# Redesigning a nanobody against an IclR-type HTH domain

Our target is an HTH iclR-type domain-containing protein from unclassified Zetaproteobacteria.

Target sequence: MSEQKKLYSSDQITRAFKLVEILAGHELDPLSNKEIMIQTGWDGTTTTRMCQAAMSAGIVESAGVGKWRLSVSKFTNIAIAVQHGAQRARSRMEDKINNYTRSAY

Starting nanobody, numbered sequentially along the chain: QVQLQESGGGLVQAGGSLRLSCAGSGRLSDSYAVAWFRQAPGKEREFVSSITWSSGSTVYRDSVKGRFTIARDNAANAVYLQMNSLKPEDTAVYYCAAYPEDSDGQYWGQGTQVTVSS

A model of the two together, with the target as the first chain:
């Protein structure tokens, strides 16, 4: 049987999220290719390719010689946007509750 | 180059224990790390545990923490995986892998079957 590369767009997306999960929490102690290889089971070529692709996408950054970490600015901006949206939804729910209370009394 | 051979697999009832061994033809102490992976039929191979040779630092997948223990033995030139409180979902072929210090290579064993009956 030939060893067909099984990367679909969904497989690449799955691998990208696995990389994010492994790097999360390592903002102060970035991970090497080898450490990523160990936790993913990827070979060295795949690991380098995924890290470079994630860096080109702005999700991962180089943290020195052979070290990788999440882009703190990218993930902070996403988290702020999500939190802001949740706060607006809470405010709208509170307004609806207050209107119910005011109407009943 | 290092050749790896796993042993210690077998059939065991749920709640039971097995100890896997990973022996190398070359010095495992030349490795940065040794890791255990497993693969169930129809699933992708997944990380189980690793040990960094020089420091003894260990990592475990969440689903095996508290049940599995990885250890190294320089004198025996081996790495062990003690598996306690086994569950049917632990059924898989278990592979060890060694990661050389001075390259991006990795060496795999041929695997040992672990079957946990309910």
């Amino acid at each position: 049987m030939s060893e067909q590369k099984k990367l679909y767009s969904s497989d690449q997306i799955t691998r990208a999220f696995k990389l994010v999960e492994i790097l999360a929490g390592h903002e102060l102690d970035p991970l090497s290719n080898k450490e990523i290889m160990i936790q993913t089971g990827w070979d060295g070529t795949t690991t380098t390719r995924m890290c470079q692709a994630a860096m080109s996408a702005g999700i991962v950054e180089s943290a020195g010689v052979g070290k990788w970490r999440l882009s703190v600015s990218k993930f902070t901006n996403i988290a702020i946007a999500v939190q802001h949206g949740a706060q607006r939804a809470r405010s709208r729910m509170e307004d609806k509750i207050n209107n119910y209370t005011r109407s009943a009394y | 180059q290092v050749q790896l051979q796993e042993s210690g697999g077998g059939l065991v009832q749920a709640g039971g224990s097995l100890r896997l061994s990973c022996a190398g033809s070359g010095r495992l102490s030349d490795s940065y790390a040794v890791a255990w992976f497993r693969q169930a039929p129809g699933k992708e191979r997944e990380f189980v545990s690793s040990i960094t040779w020089s420091s003894g630092s260990t990592v475990y997948r969440d689903s095996v923490k508290g049940r599995f223990t990885i250890a190294r033995d320089n004198a025996a030139n081996a790495v062990y995986l003690q598996m306690n409180s086994l569950k049917p979902e632990d059924t898989a072929v278990y592979y060890c892998a060694a990661y050389p210090e001075d390259s991006d290579g990795q060496y795999w064993g041929q695997g040992t079957q672990v079957t946990v009956s309910s």

All the structures and binding outcomes here are computer predictions, not measurements.

## 1. Y32->F + A33->S + D102->G

We begin in the binder's loops. In CDR1, Y32 rests against the target's K34 and I38, and A33 grazes I38. In CDR3, D102 just reaches K34.

This mutant is predicted to bind far more weakly than the start, which remains our baseline. No reliable pose emerges, and we cannot separate the three changes.

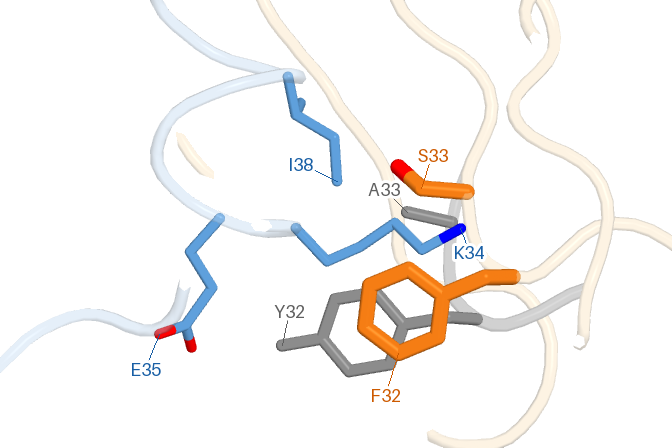
Y32->F and A33->S, with old side chains gray, new ones orange, and target K34, E35 and I38 blue. The close-ups each come from a single predicted structure, whose polar contacts are dashed; the text follows the consensus of the predictions, so the two can differ.

## 2. Y99->G + E101->Q + D104->A

All three lie in CDR3. Y99 sits against target M37 and I38, E101 has a backbone hydrogen bond with K34, and D104 brushes M37 and G44.

The calculation strongly disfavors the combination and cannot place it with confidence. Losing the ring that covers two hydrophobic target residues is one plausible cause.

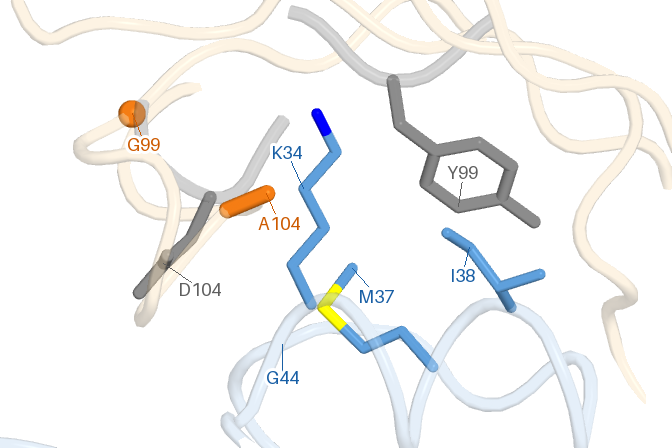
D104->A and Y99->G beside target K34, M37, I38 and G44.

## 3. Y99->F

Now we remove only the hydroxyl from the ring lying on target M37 and I38.

The mutant is predicted to bind more tightly and becomes the baseline. F99 keeps both contacts. Elsewhere, binder A33 settles against target I38 and binder D104 against G44, while Q106 trades its contact with target D43 for a hydrogen bond to the W42 backbone. A wholly nonpolar ring probably seats better on this hydrophobic patch.

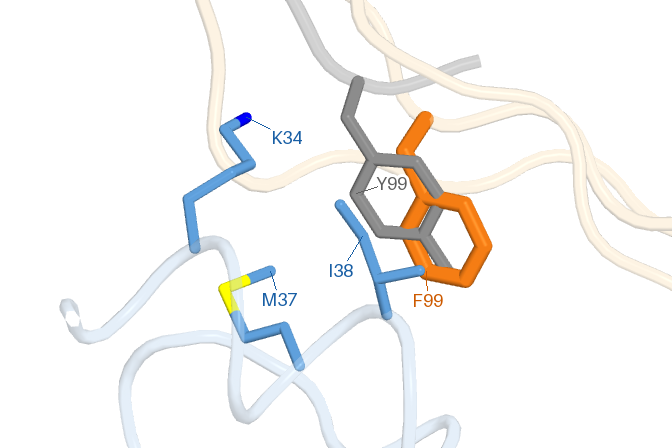
Y99->F with target K34, M37 and I38.

## 4. A35->W

Binder A35, in CDR1, makes only glancing contact with target I38. What happens with the largest side chain there?

Predicted binding is much weaker, with no dependable pose. There may simply be no room for an indole.

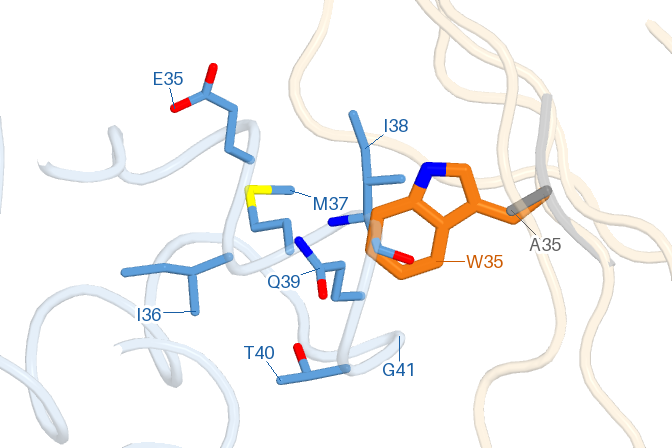
A35->W laid onto the baseline pose, with target residues E35 through G41.

## 5. T52->R

Over in CDR2, T52 has no lasting contact with the target.

Predicted binding is about the same, so we keep threonine. The arginine only brushes target E35, apparently too loosely for the opposite charges to help.

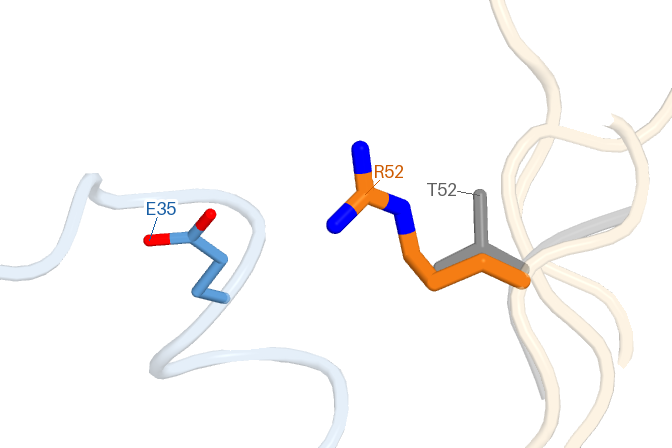
T52->R and target E35.

## 6. Y32->D + D104->Y + Q106->Y

In the baseline, Y32 contacts target K34 and I38, D104 lies against M37 and G44, and Q106 hydrogen-bonds to the target backbone at G41 and W42.

The mutant is heavily disfavored by the calculation, and its placement is uncertain. Three contacting side chains change character at once, so any could be responsible.

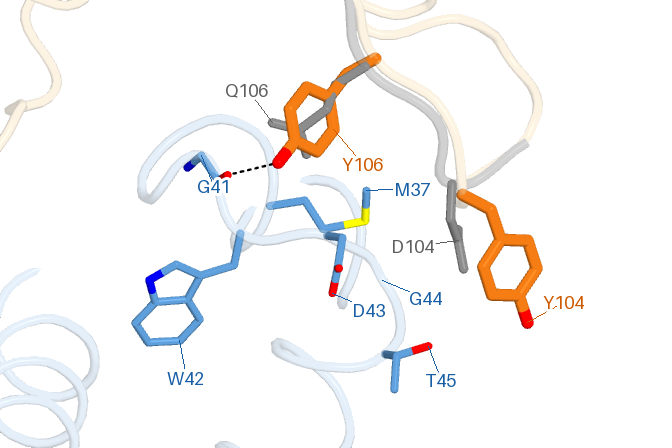
Q106->Y and D104->Y near target M37 and G41 through T45.

## 7. S50->K

S50 is a small CDR2 residue that lightly touches target I38.

With lysine, the nanobody is predicted to bind more weakly. Yet K50 forms a salt bridge with target E35 and leans on I38, and binder Y32 gains a hydrogen bond to E35. The cost may lie at F99, which loses target M37: new polar contacts need not repay lost hydrophobic packing.

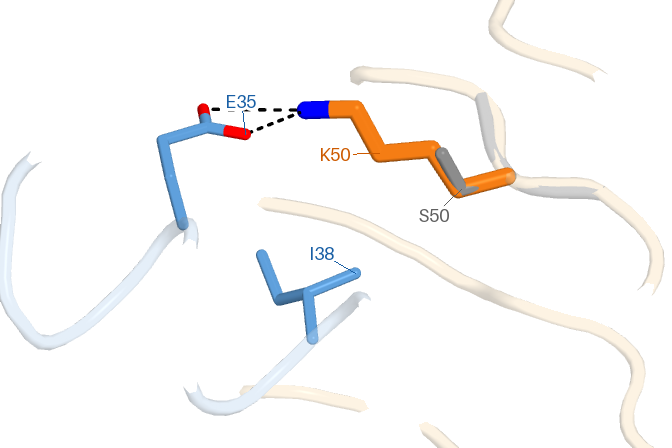
S50->K with target E35 and I38, the old binder laid onto the new pose.

## 8. F99->R

Back in CDR3, we put a positive charge in place of the ring covering target M37 and I38.

The calculation disfavors this strongly. R99 still touches both and hydrogen-bonds to the target's W42 backbone, but the pose shifts. Binder E101 gains a salt bridge to target K34, and binder E44 leaves the like-charged D11 for the target's T14. Meanwhile, P100 and S103 lose their backbone hydrogen bonds with K34. Those losses, and a charge on a nonpolar patch, probably outweigh the gains.

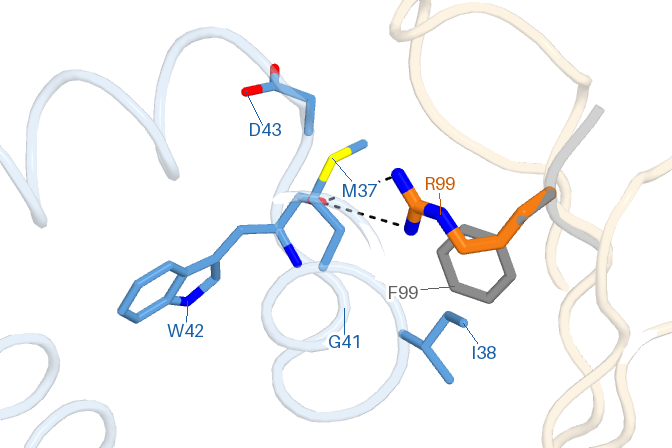
F99->R with target M37, I38 and W42, the old binder laid onto the new pose.

## 9. Y32->Q + F99->L + D104->S

Binder Y32 and F99 share target I38, also reaching K34 and M37 respectively, while D104 meets M37 and G44.

Here we get far weaker predicted binding and no trustworthy pose. Removing two aromatic rings may leave I38 poorly covered, though the changes are not tested separately.

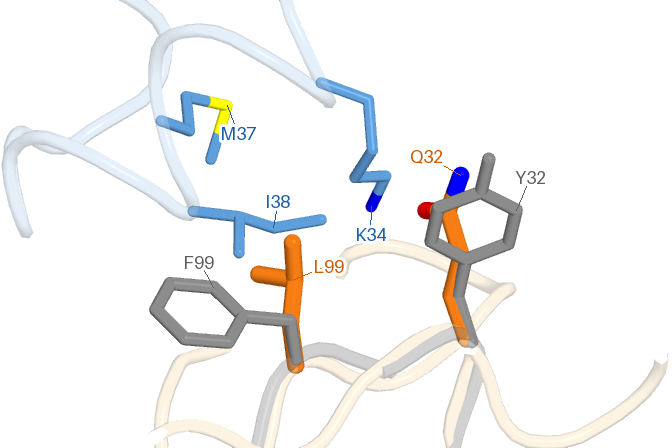
Y32->Q and F99->L laid onto the baseline pose, with target K34, M37 and I38.

## 10. F99->W

Suppose the binder's ring on target M37 and I38 stays aromatic but grows.

This mutant is predicted to bind more weakly. W99 holds both contacts, and E101 gains a backbone hydrogen bond with target K34. However, D104 loses target G44 and Q106 loses its bond to W42, two contacts that arrived with phenylalanine. The bigger ring seems to unsettle the rest of CDR3.

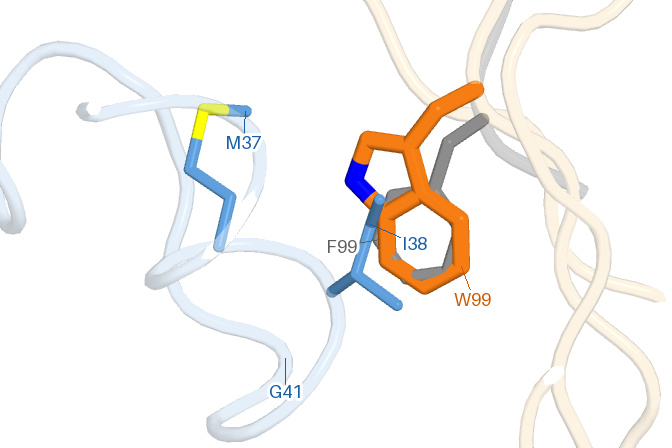
F99->W against target M37, I38 and G41.

## 11. S50->I + F99->Y + E101->D

In the baseline, S50 grazes target I38, F99 covers M37 and I38, and E101 only just reaches K34.

The trio is sharply disfavored by the calculation, which finds no convincing pose. We already know that tyrosine trails phenylalanine at 99, and the other changes may add to that cost.

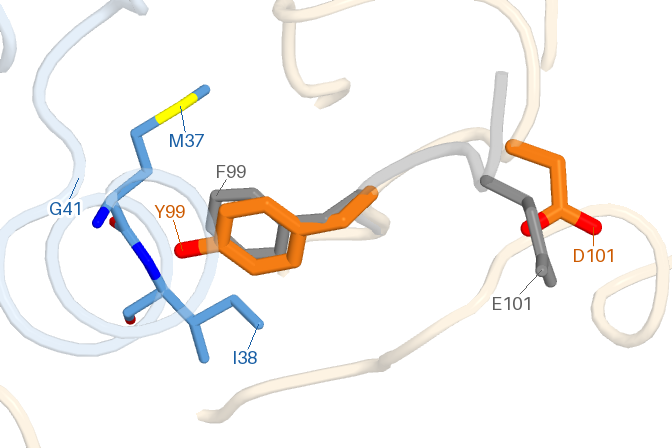
F99->Y and E101->D laid onto the baseline pose, with target M37, I38 and G41.

## 12. S50->D + V59->I + Q106->S

In CDR2, S50 and V59 skim target I38 and Q39 respectively. Binder Q106 bonds to the target backbone at G41 and W42.

Predicted binding is far weaker. D50 presses against I38, I59 still skims Q39, and S106 has no steady partner. Serine is probably too short to replace glutamine, and a carboxylate is a poor neighbor for isoleucine; either could matter.

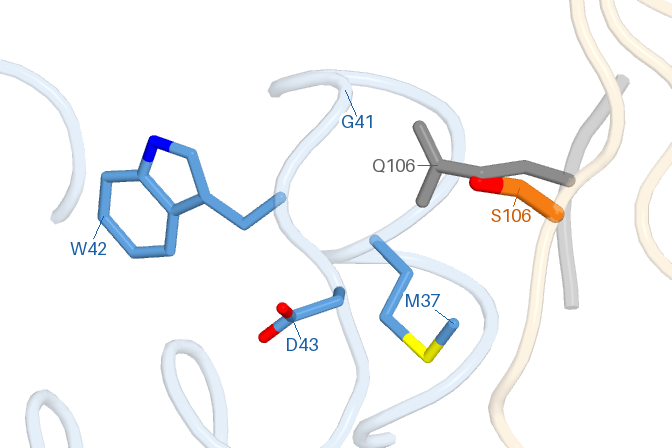
Q106->S near target M37, G41, W42 and D43.

## 13. Y32->F + E101->L + D104->Y

Binder Y32 lies on target K34 and I38, E101 brushes K34, and D104 contacts M37 and G44.

The calculation disfavors this mutant. L101 now rests on K34, Y104 keeps both partners, and binder E44 moves away from target D11, but F32 loses steady contact. That lost packing may outweigh the gains in this setting.

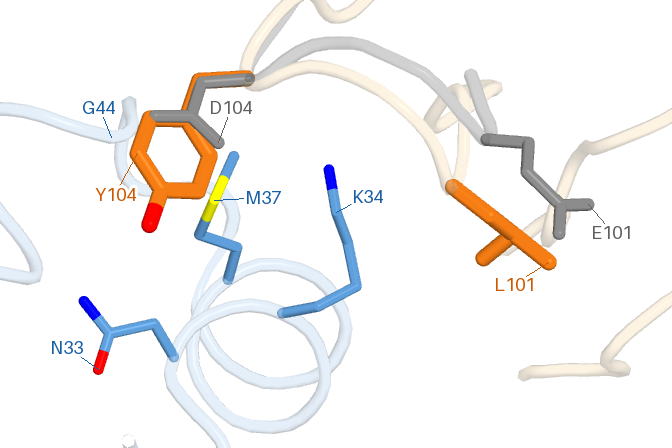
D104->Y and E101->L with target K34, M37 and G44, the old binder laid onto the new pose.

## 14. A35->I

We return to binder A35, at the edge of target I38, with a branched hydrophobic side chain.

The nanobody is predicted to bind much more weakly and cannot be reliably placed. Isoleucine and tryptophan fare alike, suggesting that this position needs to stay small.

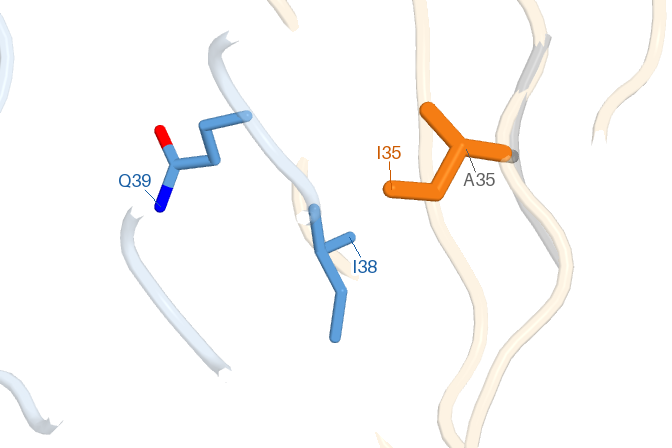
A35->I laid onto the baseline pose, with target I38 and Q39.

## 15. S31->N + T52->R + P100->E

Neither S31 in CDR1 nor T52 in CDR2 steadily touches the target. P100, in CDR3, has a backbone hydrogen bond with target K34.

This mutant is favored by the calculation, and all three changes enter the baseline. R52 forms a salt bridge with target E35 and lies along I38, E100 keeps the backbone bond, and N31 makes no steady contact. Binder F99 adds target G41, Y32 lets go of K34 and I38, and E44 is no longer near target D11.

The salt bridge is an attractive explanation, but remember that T52->R alone was neutral. Its companions may help position it, or contribute in their own right.

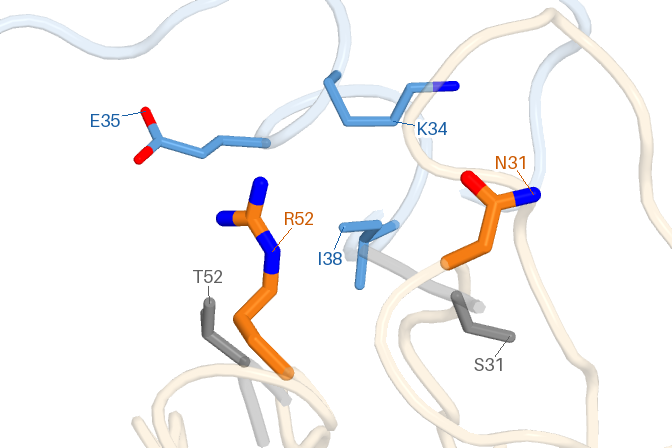
T52->R and S31->N with target K34, E35 and I38.

## 16. S103->N

Binder S103, in CDR3, also has a backbone hydrogen bond with target K34.

The prediction is essentially unchanged, and serine stays. N103 makes the same bond, as we might expect if it depends little on the side chain.

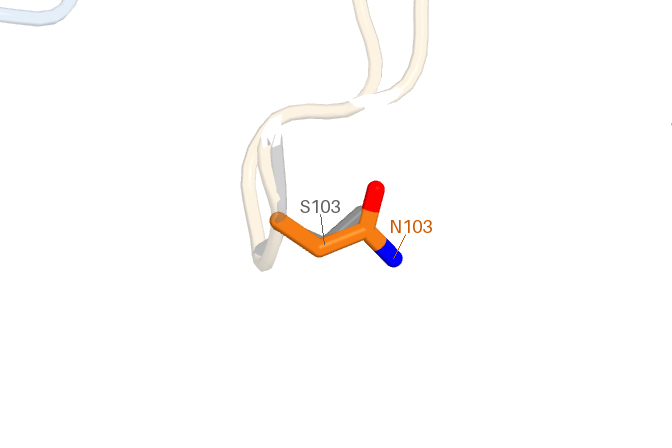
S103->N, with no target residue close enough to draw.

## 17. A33->E + R52->P + D104->E

Binder A33 and R52 both contact target I38, R52 also pairs with E35, and D104 touches M37.

Far weaker binding is predicted, without a credible pose. Proline cannot make the salt bridge, and glutamate at 33 would bring charge against I38, but we cannot apportion the loss.

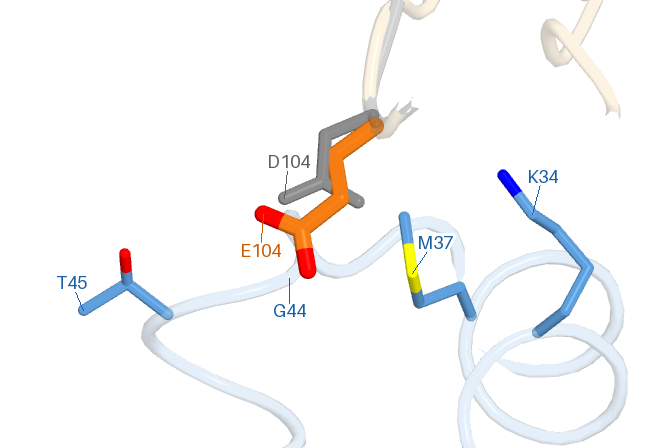
D104->E near target K34, M37, G44 and T45.

## 18. A33->K

This time binder A33, whose methyl group sits against target I38, changes alone.

The calculation strongly disfavors lysine and yields no reliable pose. A long, charged side chain probably cannot fit this close nonpolar contact, consistent with the mutant carrying glutamate here.

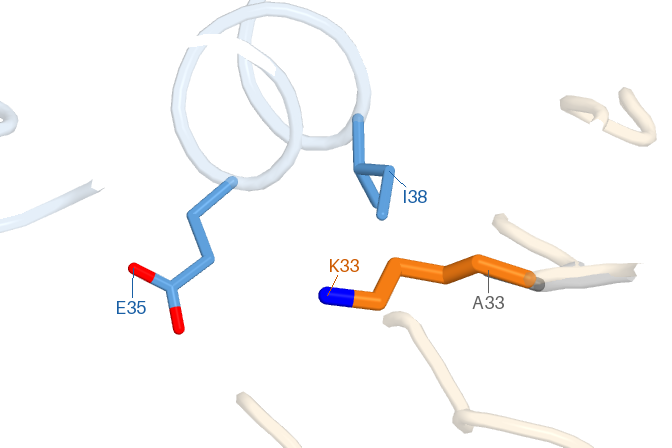
A33->K laid onto the baseline pose, with target E35 and I38.

## 19. R52->Y + V59->W + S103->A

Binder R52 engages target E35 and I38, V59 grazes Q39, and S103 has its backbone bond with K34.

The mutant is predicted to bind far more weakly. W59 spreads over target H26, L31 and Q39, and A103 keeps the backbone bond. Y52 retains I38 but lacks the salt bridge, and binder D104 loses target M37. Those losses may count for more than tryptophan's added surface.

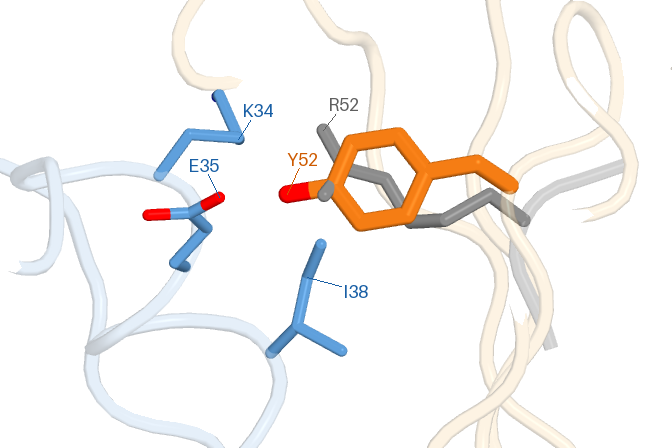
R52->Y with target K34, E35 and I38.

## What this target wants from a binder

The best design is mutant 15, carrying S31->N + T52->R + Y99->F + P100->E. It is predicted to bind far more tightly than the start, with moderate confidence in its modelled interface.

Final sequence: QVQLQESGGGLVQAGGSLRLSCAGSGRLSDNYAVAWFRQAPGKEREFVSSIRWSSGSTVYRDSVKGRFTIARDNAANAVYLQMNSLKPEDTAVYYCAAFEEDSDGQYWGQGTQVTVSS

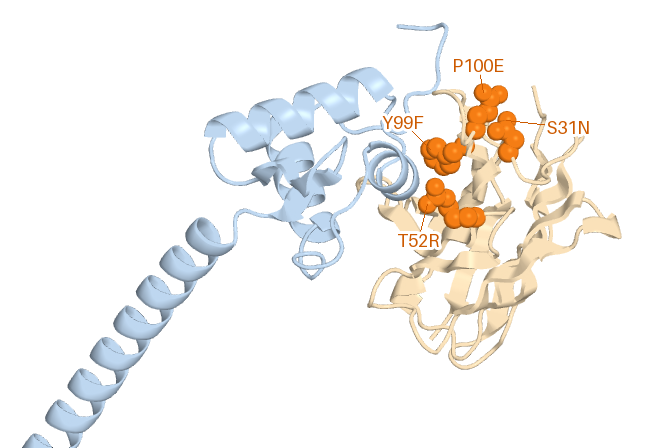
The final complex, with the target pale blue, the binder pale orange, and side chains that differ from the start as orange spheres.

The predictions favor a snug, largely nonpolar cover over target M37 through G41. At binder position 99, phenylalanine does better than tyrosine, tryptophan or arginine. Alanine suits 33 and 35, beside target I38. The framework aromatics F37, F47 and W108 cover target I38 through G41, and E44 touches target T14, though none of these four is varied.

Around that core, the favored design pairs R52 with target E35, an arrangement seen together with N31 and E100. Binder positions 100 and 103 hold target K34 through backbone hydrogen bonds that survive different side chains. D104 rests on target M37, and Q106 reaches the target's W42 backbone.

The predictions argue against bulk at binder position 35, lysine at 33 or 50, and arginine at 99. They also caution against counting new contacts alone: several mutants gain a salt bridge or extra packing, give up contacts with target M37 or K34, and are predicted to bind more weakly.